A tryptophan in a loop of L-rhamnose mutarotase from Micromonas pusilla marks this binding site, beside two helical stretches rich in charged side chains. The binder is a 68-residue miniprotein that meets it with two helices and their connecting loop. All structures and effects here are computed rather than measured, and may not reflect real binding.

Target sequence: MDRVRDARSRPASMVKTYVQTVCLREGTEDEYRAYHADCWPAVVKSLAEVGIRELDIYLTPGAGDALSRLVMVMKTTDAFDPAVDFPRHASSSPVVAEWEARMKAFQTPAPEAKQDAWWSPMEQVFDLSAQLASAGARAGYKVPEG

Starting binder: QEEVDTSGMSPEEREELAELQRARAESDIRERVLAEFKKKNGGKLTQDLLADFRIVLREQLAELEKQQ

Here is the predicted structure of the unmutated complex.
């Protein structure tokens, strides 16, 4: 294996992706934005410590009867387990617990959420990398490296 | 009030309480700054205003630190 190619195309560490969604309660968009404009340092540190490497939150405004919707995209270490590590994060200090309680006051489960769920997982229905590999195999050419 | 049982608190527990109290005070300032921005901008804090909001917020938080 050419080491220049490895350095340029950093091998994907085993990174897991979670995509989850929740709604905002009516009238809370601006507060939600105001809090995330300058997140509490203890919260940011705790998220990183439990194995979250990237965490991006997207908001689409509600319309008619539909509430505004949040979509959270996380990339985590392979060891990360939401059932264990989200609770560990949420209880890591009184400051983090306070932040999480305030976020829950702005949020409400999506209509499709299962009983007892807050954030709801979203199904991945398309993977371009997998499709490129398949197309290359079918067409008899190598898929370009990024 | 959160220090009602302070005789049982370690120095670390006292520091955690102080951090929590600071976070709550900062949240009060955040809510006031938000209210002012909404009055000036048609009742909303839109994405294009977040940079300005953050600057004002950080200025008010810095003033709080001086009083602490």
């Amino acid at each position: 294996m050419d080491r220049v190619r490895d350095a340029r195309s950093r091998p994907a560490s085993m990174v897991k992706t979670y995509v989850q969604t929740v709604c905002l309660r009516e009238g809370t968009e601006d507060e939600y934005r105001a809090y995330h404009a300058d997140c509490w340092p203890a919260v940011v540190k705790s998220l990183a410590e439990v194995g979250i490497r990237e965490l991006d939150i997207y908001l689409t405004p509600g319309a008619g009867d539909a509430l505004s919707r949040l979509v959270m995209v996380m990339k985590t270490t392979d060891a990360f387990d939401p059932a264990v590590d989200f609770p560990r994060h949420a209880s890591s200090s009184p400051v983090v617990a306070e932040w999480e309680a305030r976020m829950k006051a702005f949020q409400t489960p999506a209509p499709e959420a299962k009983q007892d769920a807050w954030w709801s997982p979203m199904e991945q229905v398309f993977d371009l990398s997998a499709q490129l590999a398949s197309a290359g195999a079918r067409a008899g050419y190598k898929v370009p490296e990024g | 009030q959160e220090e009602v049982d302070t005789s049982g608190m370690s120095p670390e527990e006292r520091e955690e309480l102080a951090e929590l109290q600071r976070a709550r005070a900062e949240s009060d300032i955040r809510e006031r700054v938000l209210a002012e921005f909404k009055k000036k901008n048609g009742g909303k804090l839109t994405q294009d205003l977040l940079a300005d909001f953050r600057i004002v917020l950080r200025e008010q938080l810095a003033e709080l630190e001086k009083q602490q």

The binder's first helix runs from the target's Pro94, Glu98 and Arg102, past Trp40 and Tyr35, to Asp30. Its loop and second helix face the target's Asp30, Arg33, Ala34, Ala37 and Asp38. Each design is built on the baseline, the best binder so far, and substitutions always refer to binder residues.

Provided Asp28→Lys is present, the binder's hold on the target is predicted to tighten. Neither side chain makes a lasting contact from this first-helix position, so the interface offers no direct explanation. A more positive binder may suit a site with several acidic residues. Lys28 joins the baseline.

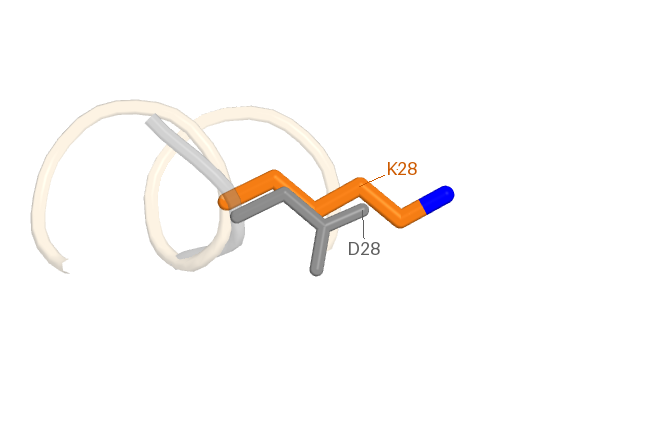
Asp28→Lys, with no target residue near enough to draw; in the close-ups the old side chain is gray, the new one orange and target residues blue. Each close-up shows one of several predicted models, with close polar atoms joined by dashes; the description keeps to bonds found in a majority of the models.

In the Lys44→Asn and Arg58→Lys variant, predicted recognition of the target is poorer than in the baseline. Loop position 44 only grazes the target's Asp30 either way. On the second helix, Arg58 forms a salt bridge with the target's Asp38, which lysine hardly reaches. Arginine's longer reach and broad charged group may matter, though the two substitutions are not separated.

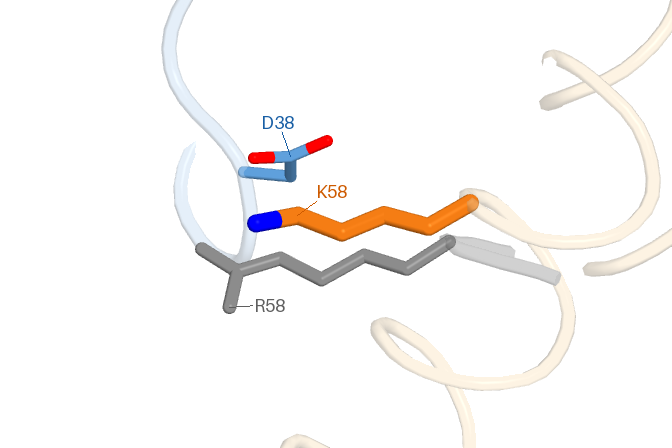
Arg58→Lys beside the target's Asp38.

For the binder carrying Leu45→Phe, the modelled association is about on par with the baseline. Leu45, in the loop, rests on the target's Asp30 and Ala34, and its backbone hydrogen-bonds to Asp30 and Arg33. Phenylalanine lies against all three but loses those bonds, perhaps an even trade. Leucine stays.

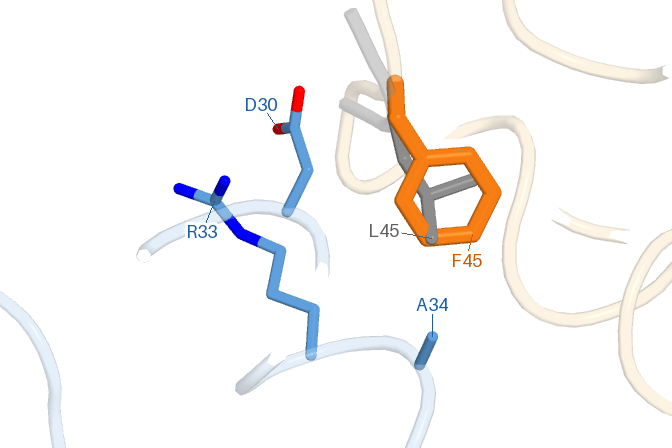
Leu45→Phe with the target's Asp30, Arg33 and Ala34.

After Leu20→Ala and Glu31→Gln, both in the first helix, the binder is expected to show a large loss in affinity. No reliable pose emerges, so only the old contacts can be read. Leu20 covers the target's Pro94, Val95 and Glu98, too much surface for alanine. The binder's Glu31 hydrogen-bonds to the target's Tyr35 and pairs with Arg102, though it also lies near the target's own Glu31. Either substitution could be responsible.

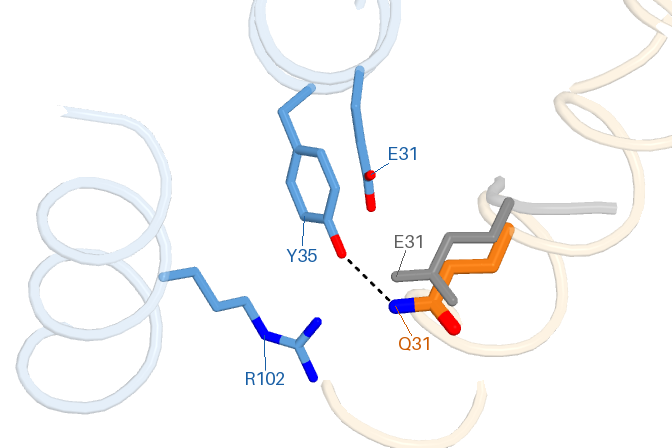
Glu31→Gln with the target's Glu31, Tyr35 and Arg102.

With Lys38→Phe and Arg54→Tyr present, the predicted hold loosens sharply, and the binder's placement is again uncertain. In the baseline, Lys38 on the first helix makes a salt bridge with the target's Asp30, while Arg54 on the second hydrogen-bonds to the backbone of the target's Ala37. Rigid, uncharged rings are probably poor replacements for these flexible, positive side chains.

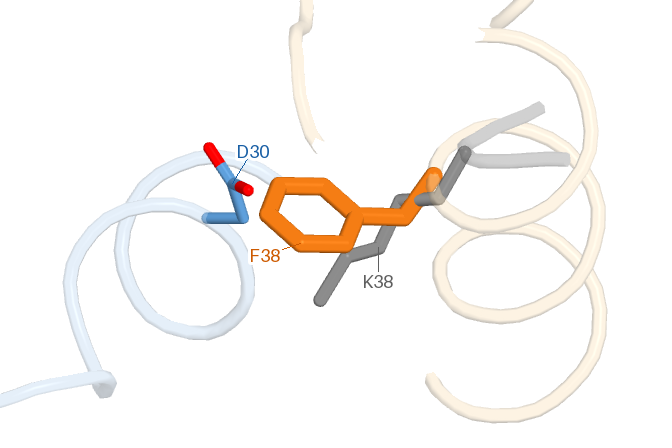
Lys38→Phe near the target's Asp30, with the variant laid onto the earlier design's pose.

In the Leu20→Ile and Leu50→Lys variant, computed recognition is far poorer than in the baseline. Isoleucine, which branches closer to the backbone, keeps the target's Pro94 but lets go of Val95 and Glu98. On the second helix, Leu50 leans on the target's Arg33, whereas lysine finds no stable partner and may be repelled by it.

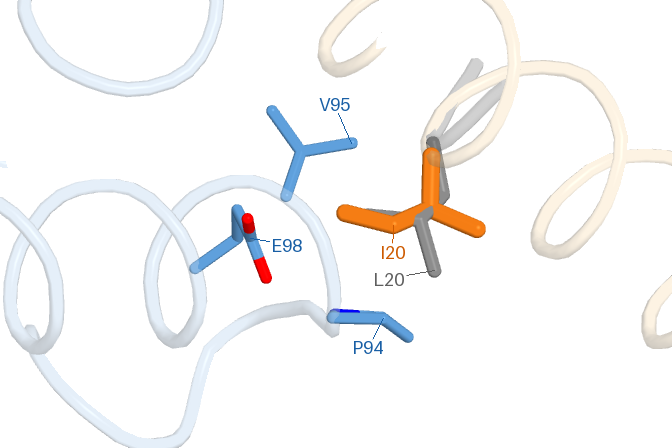
Leu20→Ile with the target's Pro94, Val95 and Glu98.

For the binder carrying Leu45→Val, association is predicted to be strongly disfavored. Valine touches the target's Asp30, Glu31 and Ala34, but the backbone hydrogen bonds disappear and the binder shifts. Despite new contacts around the target's Asp38, Trp40 and Pro41, the binder's Glu16 leaves Pro94 and its Leu20 leaves Val95 and Glu98. Since phenylalanine also drops those bonds without penalty, valine's short, branched shape is the likelier problem.

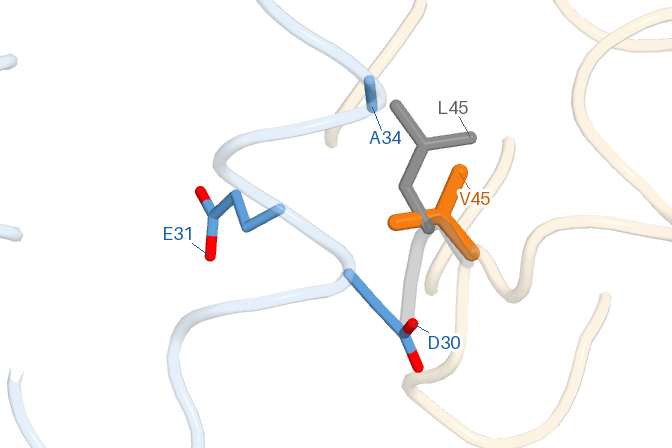
Leu45→Val with the target's Asp30, Glu31 and Ala34, the old binder laid onto the new pose.

After Glu12→Lys and Ser27→Asn, both in the first helix, the binder shows a predicted gain in affinity. Position 12 stays clear of the target. Ser27 merely touches the target's Tyr35, whereas asparagine nestles against both Tyr35 and Trp40 and hydrogen-bonds to each, its amide suiting rings that carry polar groups. The binder's Lys38 loses its salt bridge, and its Glu31 no longer crowds the target's Glu31. Asn27 is the more visible explanation, but the charge reversal may contribute. Both enter the baseline.

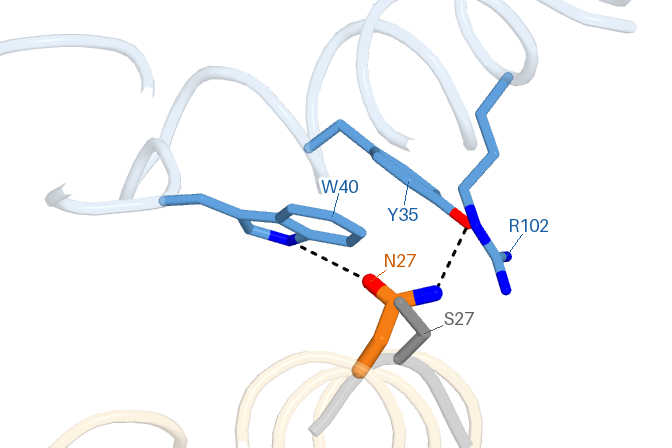
Ser27→Asn with the target's Tyr35, Trp40 and Arg102.

Provided Lys44→Glu and Phe53→Leu are present, the hold is expected to loosen. Glu44 puts a negative charge at the fringe of the target's Asp30. Phe53, on the second helix, spans the target's Ala34 and Ala37, but leucine reaches only Ala34. The binder's Arg30 and Lys38 gain salt bridges, while Arg30 and Leu45 each lose a hydrogen bond. Two small alanines may need a broad ring to cover them.

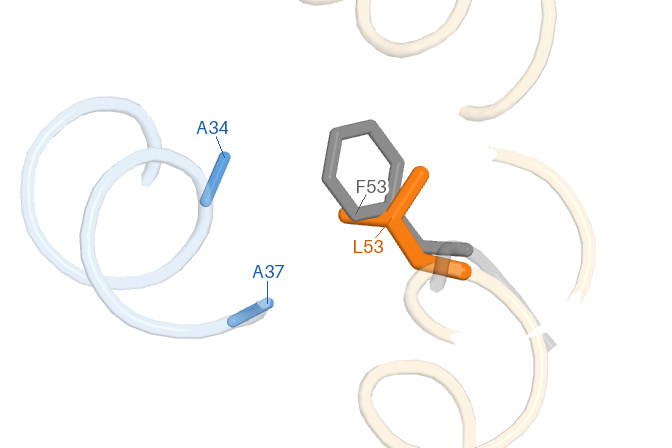
Phe53→Leu over the target's Ala34 and Ala37.

In the Asn27→Asp and Arg58→Gln variant, modelled recognition falls far below the baseline. Aspartate keeps the hydrogen bonds to the target's Tyr35 and Trp40 and pairs with Arg102, but the binder's Glu31 loses that same partner. Gln58 gives up the salt bridge to the target's Asp38. Both substitutions also make the binder more negative, which may be costly at this acidic site.

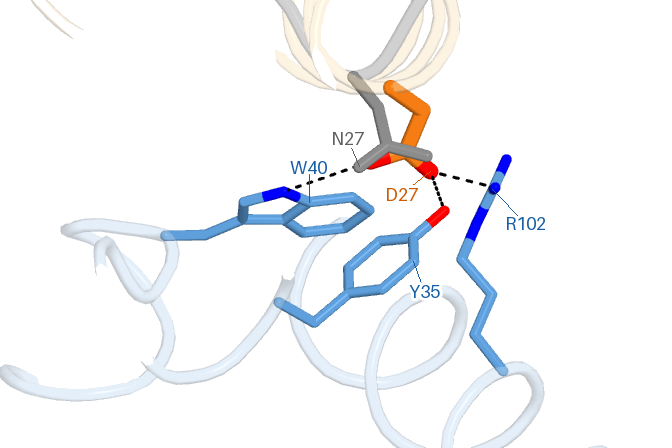
Asn27→Asp with the target's Tyr35, Trp40 and Arg102.

For the binder carrying Glu16→Leu and Leu20→Val, predicted association is disfavored relative to the baseline. Position 16, in the first helix, touches the target's Pro94 with either side chain. Valine keeps the target's Pro94 and Val95 but falls short of Glu98, suggesting that leucine's length is useful.

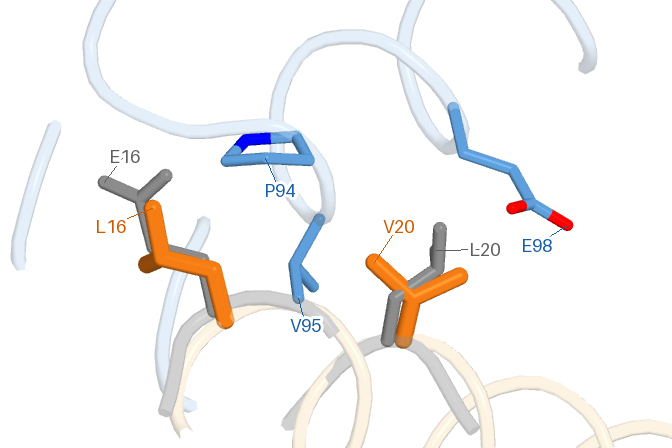
Leu20→Val and Glu16→Leu with the target's Pro94, Val95 and Glu98.

After Leu45→Phe on the current baseline, computed affinity is roughly at parity. This time the backbone hydrogen bonds to the target's Asp30 and Arg33 survive. The ring takes up contact with Arg33 as the binder's Leu50 loses it, and Lys38 regains its salt bridge to Asp30. The changes seem to balance, and leucine is kept.

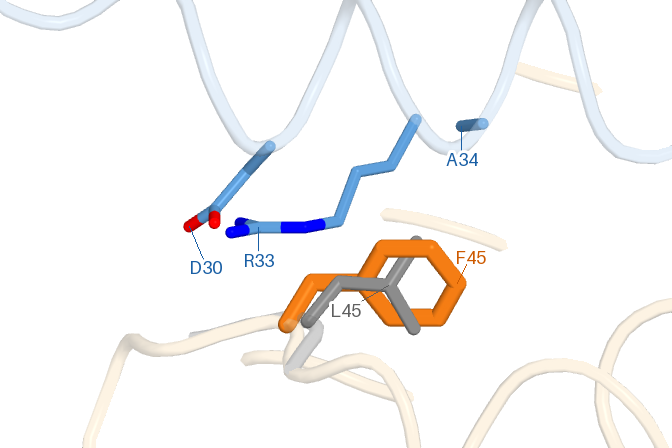
Leu45→Phe against the target's Asp30, Arg33 and Ala34.

With Glu31→Arg and Lys38→His present, the predicted hold loosens. Arginine might seem a match for the target's Glu31, but it only brushes that residue, and the links to the target's Tyr35 and Arg102 are lost. His38 gains a hydrogen bond to the target's Asp30, which lysine scarcely touches in this baseline, but that appears not to compensate.

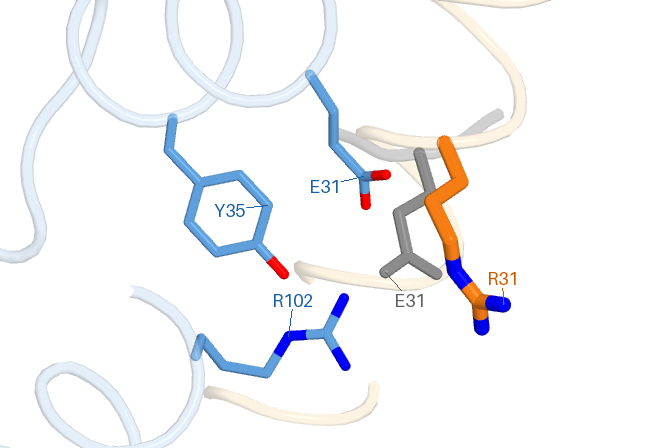
Glu31→Arg with the target's Glu31, Tyr35 and Arg102.

In the Leu20→Tyr and Lys38→Gln variant, recognition is expected to be much poorer than in the baseline. Tyrosine covers the target's Pro94, Val95 and Glu98 as leucine does, and Gln38 hydrogen-bonds to the target's Asp30. However, the binder's Arg24 loses its salt bridge to Glu98, and its Glu31 loses the hydrogen bond to Tyr35. The bulky ring may crowd its neighbors, although the missing charge at position 38 could also matter.

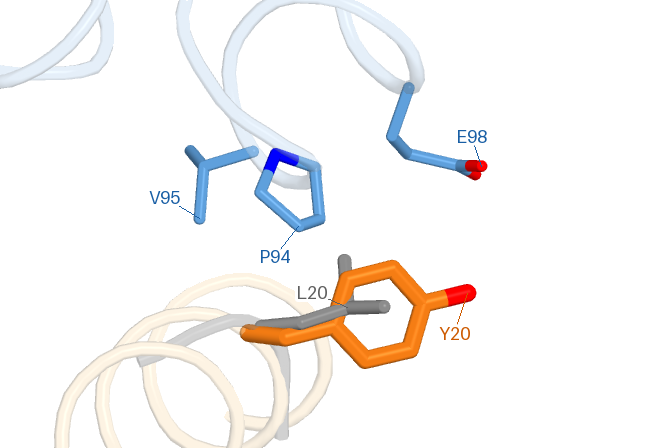
Leu20→Tyr with the target's Pro94, Val95 and Glu98.

For the binder carrying Glu31→Met and Leu45→Phe, the modelled association is favored over the baseline. Methionine trades glutamate's polar links for close contact with the target's Glu31 and Tyr35. Phe45 again takes over the target's Arg33 from Leu50, and Lys38 recovers its salt bridge to Asp30. Because Leu45→Phe alone is neutral on this baseline, the gain probably comes from Met31, alone or in concert with the ring. A flexible, uncharged chain may fit best between the target's opposing charges. Both are carried forward.

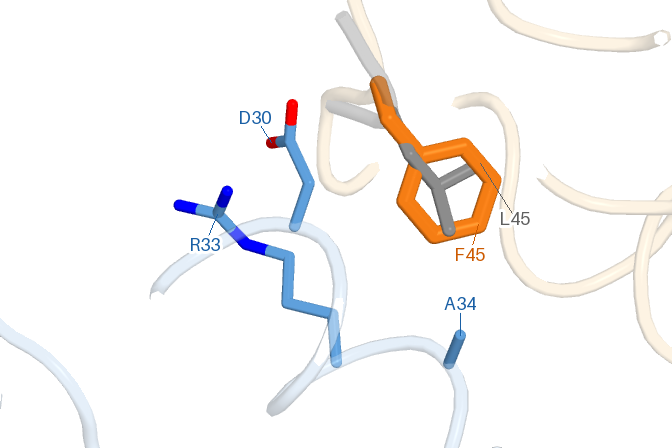
Leu45→Phe, made alongside Glu31→Met, with the target's Asp30, Arg33 and Ala34.

After Arg30→Met and Lys66→Ala, predicted affinity is about level with the baseline. Arg30, in the first helix, hydrogen-bonds to the backbone of the target's Ala34 and Asp38, while methionine lies against Ala34 and Tyr35 instead. The binder's Asn27 loses its bond to Trp40 and Met31 leaves Tyr35, but Phe45 gains a backbone bond to the target's Asp30. Position 66, on the second helix, is away from the interface. Nonpolar contact may offset the lost bonds, and neither substitution is kept.

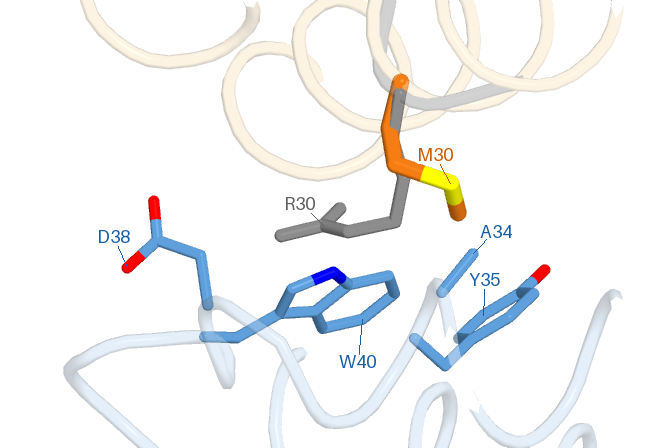
Arg30→Met with the target's Ala34, Tyr35, Asp38 and Trp40.

Provided Leu20→Ile and Met31→Trp are present, the hold is predicted to loosen. Isoleucine again misses the target's Glu98, and tryptophan touches the same target residues as methionine, Glu31 and Tyr35, despite its size. Elsewhere the binder's Glu19 and Leu50 gain contacts, while Arg58 lies less snugly against the target's Asp38. Either substitution could account for the loss.

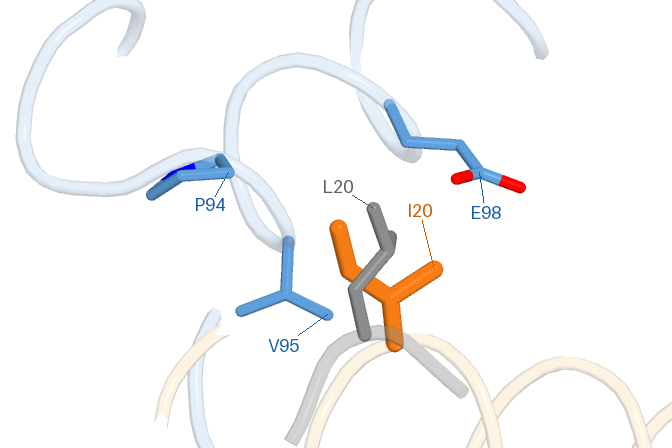
Leu20→Ile against the target's Pro94, Val95 and Glu98.

The best design overall carries Glu12→Lys, Ser27→Asn, Asp28→Lys, Glu31→Met and Leu45→Phe. It is predicted to bind far better than the starting binder, with a confidently modelled interface.

Final binder: QEEVDTSGMSPKEREELAELQRARAENKIRMRVLAEFKKKNGGKFTQDLLADFRIVLREQLAELEKQQ

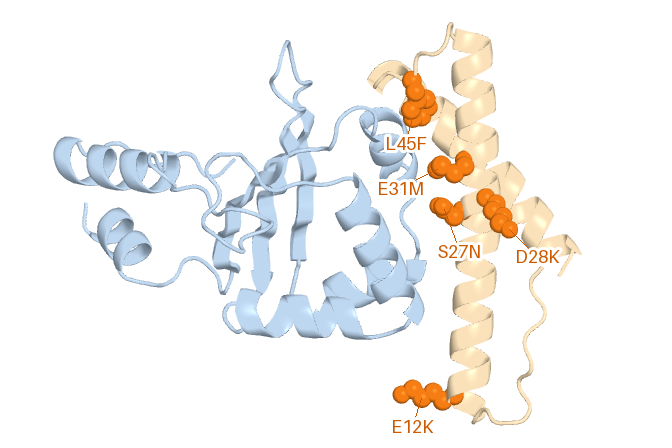
The final complex, with the target pale blue, the binder pale orange and side chains that differ from the start as orange spheres.

At the center of this site, the predictions favor asparagine at binder position 27, bonding to the target's Tyr35 and Trp40, and methionine at 31, lying against the target's Glu31 and Tyr35. Around them they favor nonpolar cover: leucine at 20 over Pro94, Val95 and Glu98, leucine or phenylalanine at 45 over Asp30 and Ala34, and phenylalanine at 53 over the two alanines. The binder's Arg24, Lys38 and Arg58 meet the target's Glu98, Asp30 and Asp38, Arg54 bonds to the backbone of Ala37, and lysines at 12 and 28 accompany predicted gains without direct contact. Position 30 appears to accept arginine or methionine.

The clearest thing to avoid is valine at 45. The predictions also disfavor replacing Leu20, Lys38 or Arg58, shrinking Phe53, putting arginine or tryptophan at 31, and adding negative charge, though each of these rests on paired substitutions and is less certain.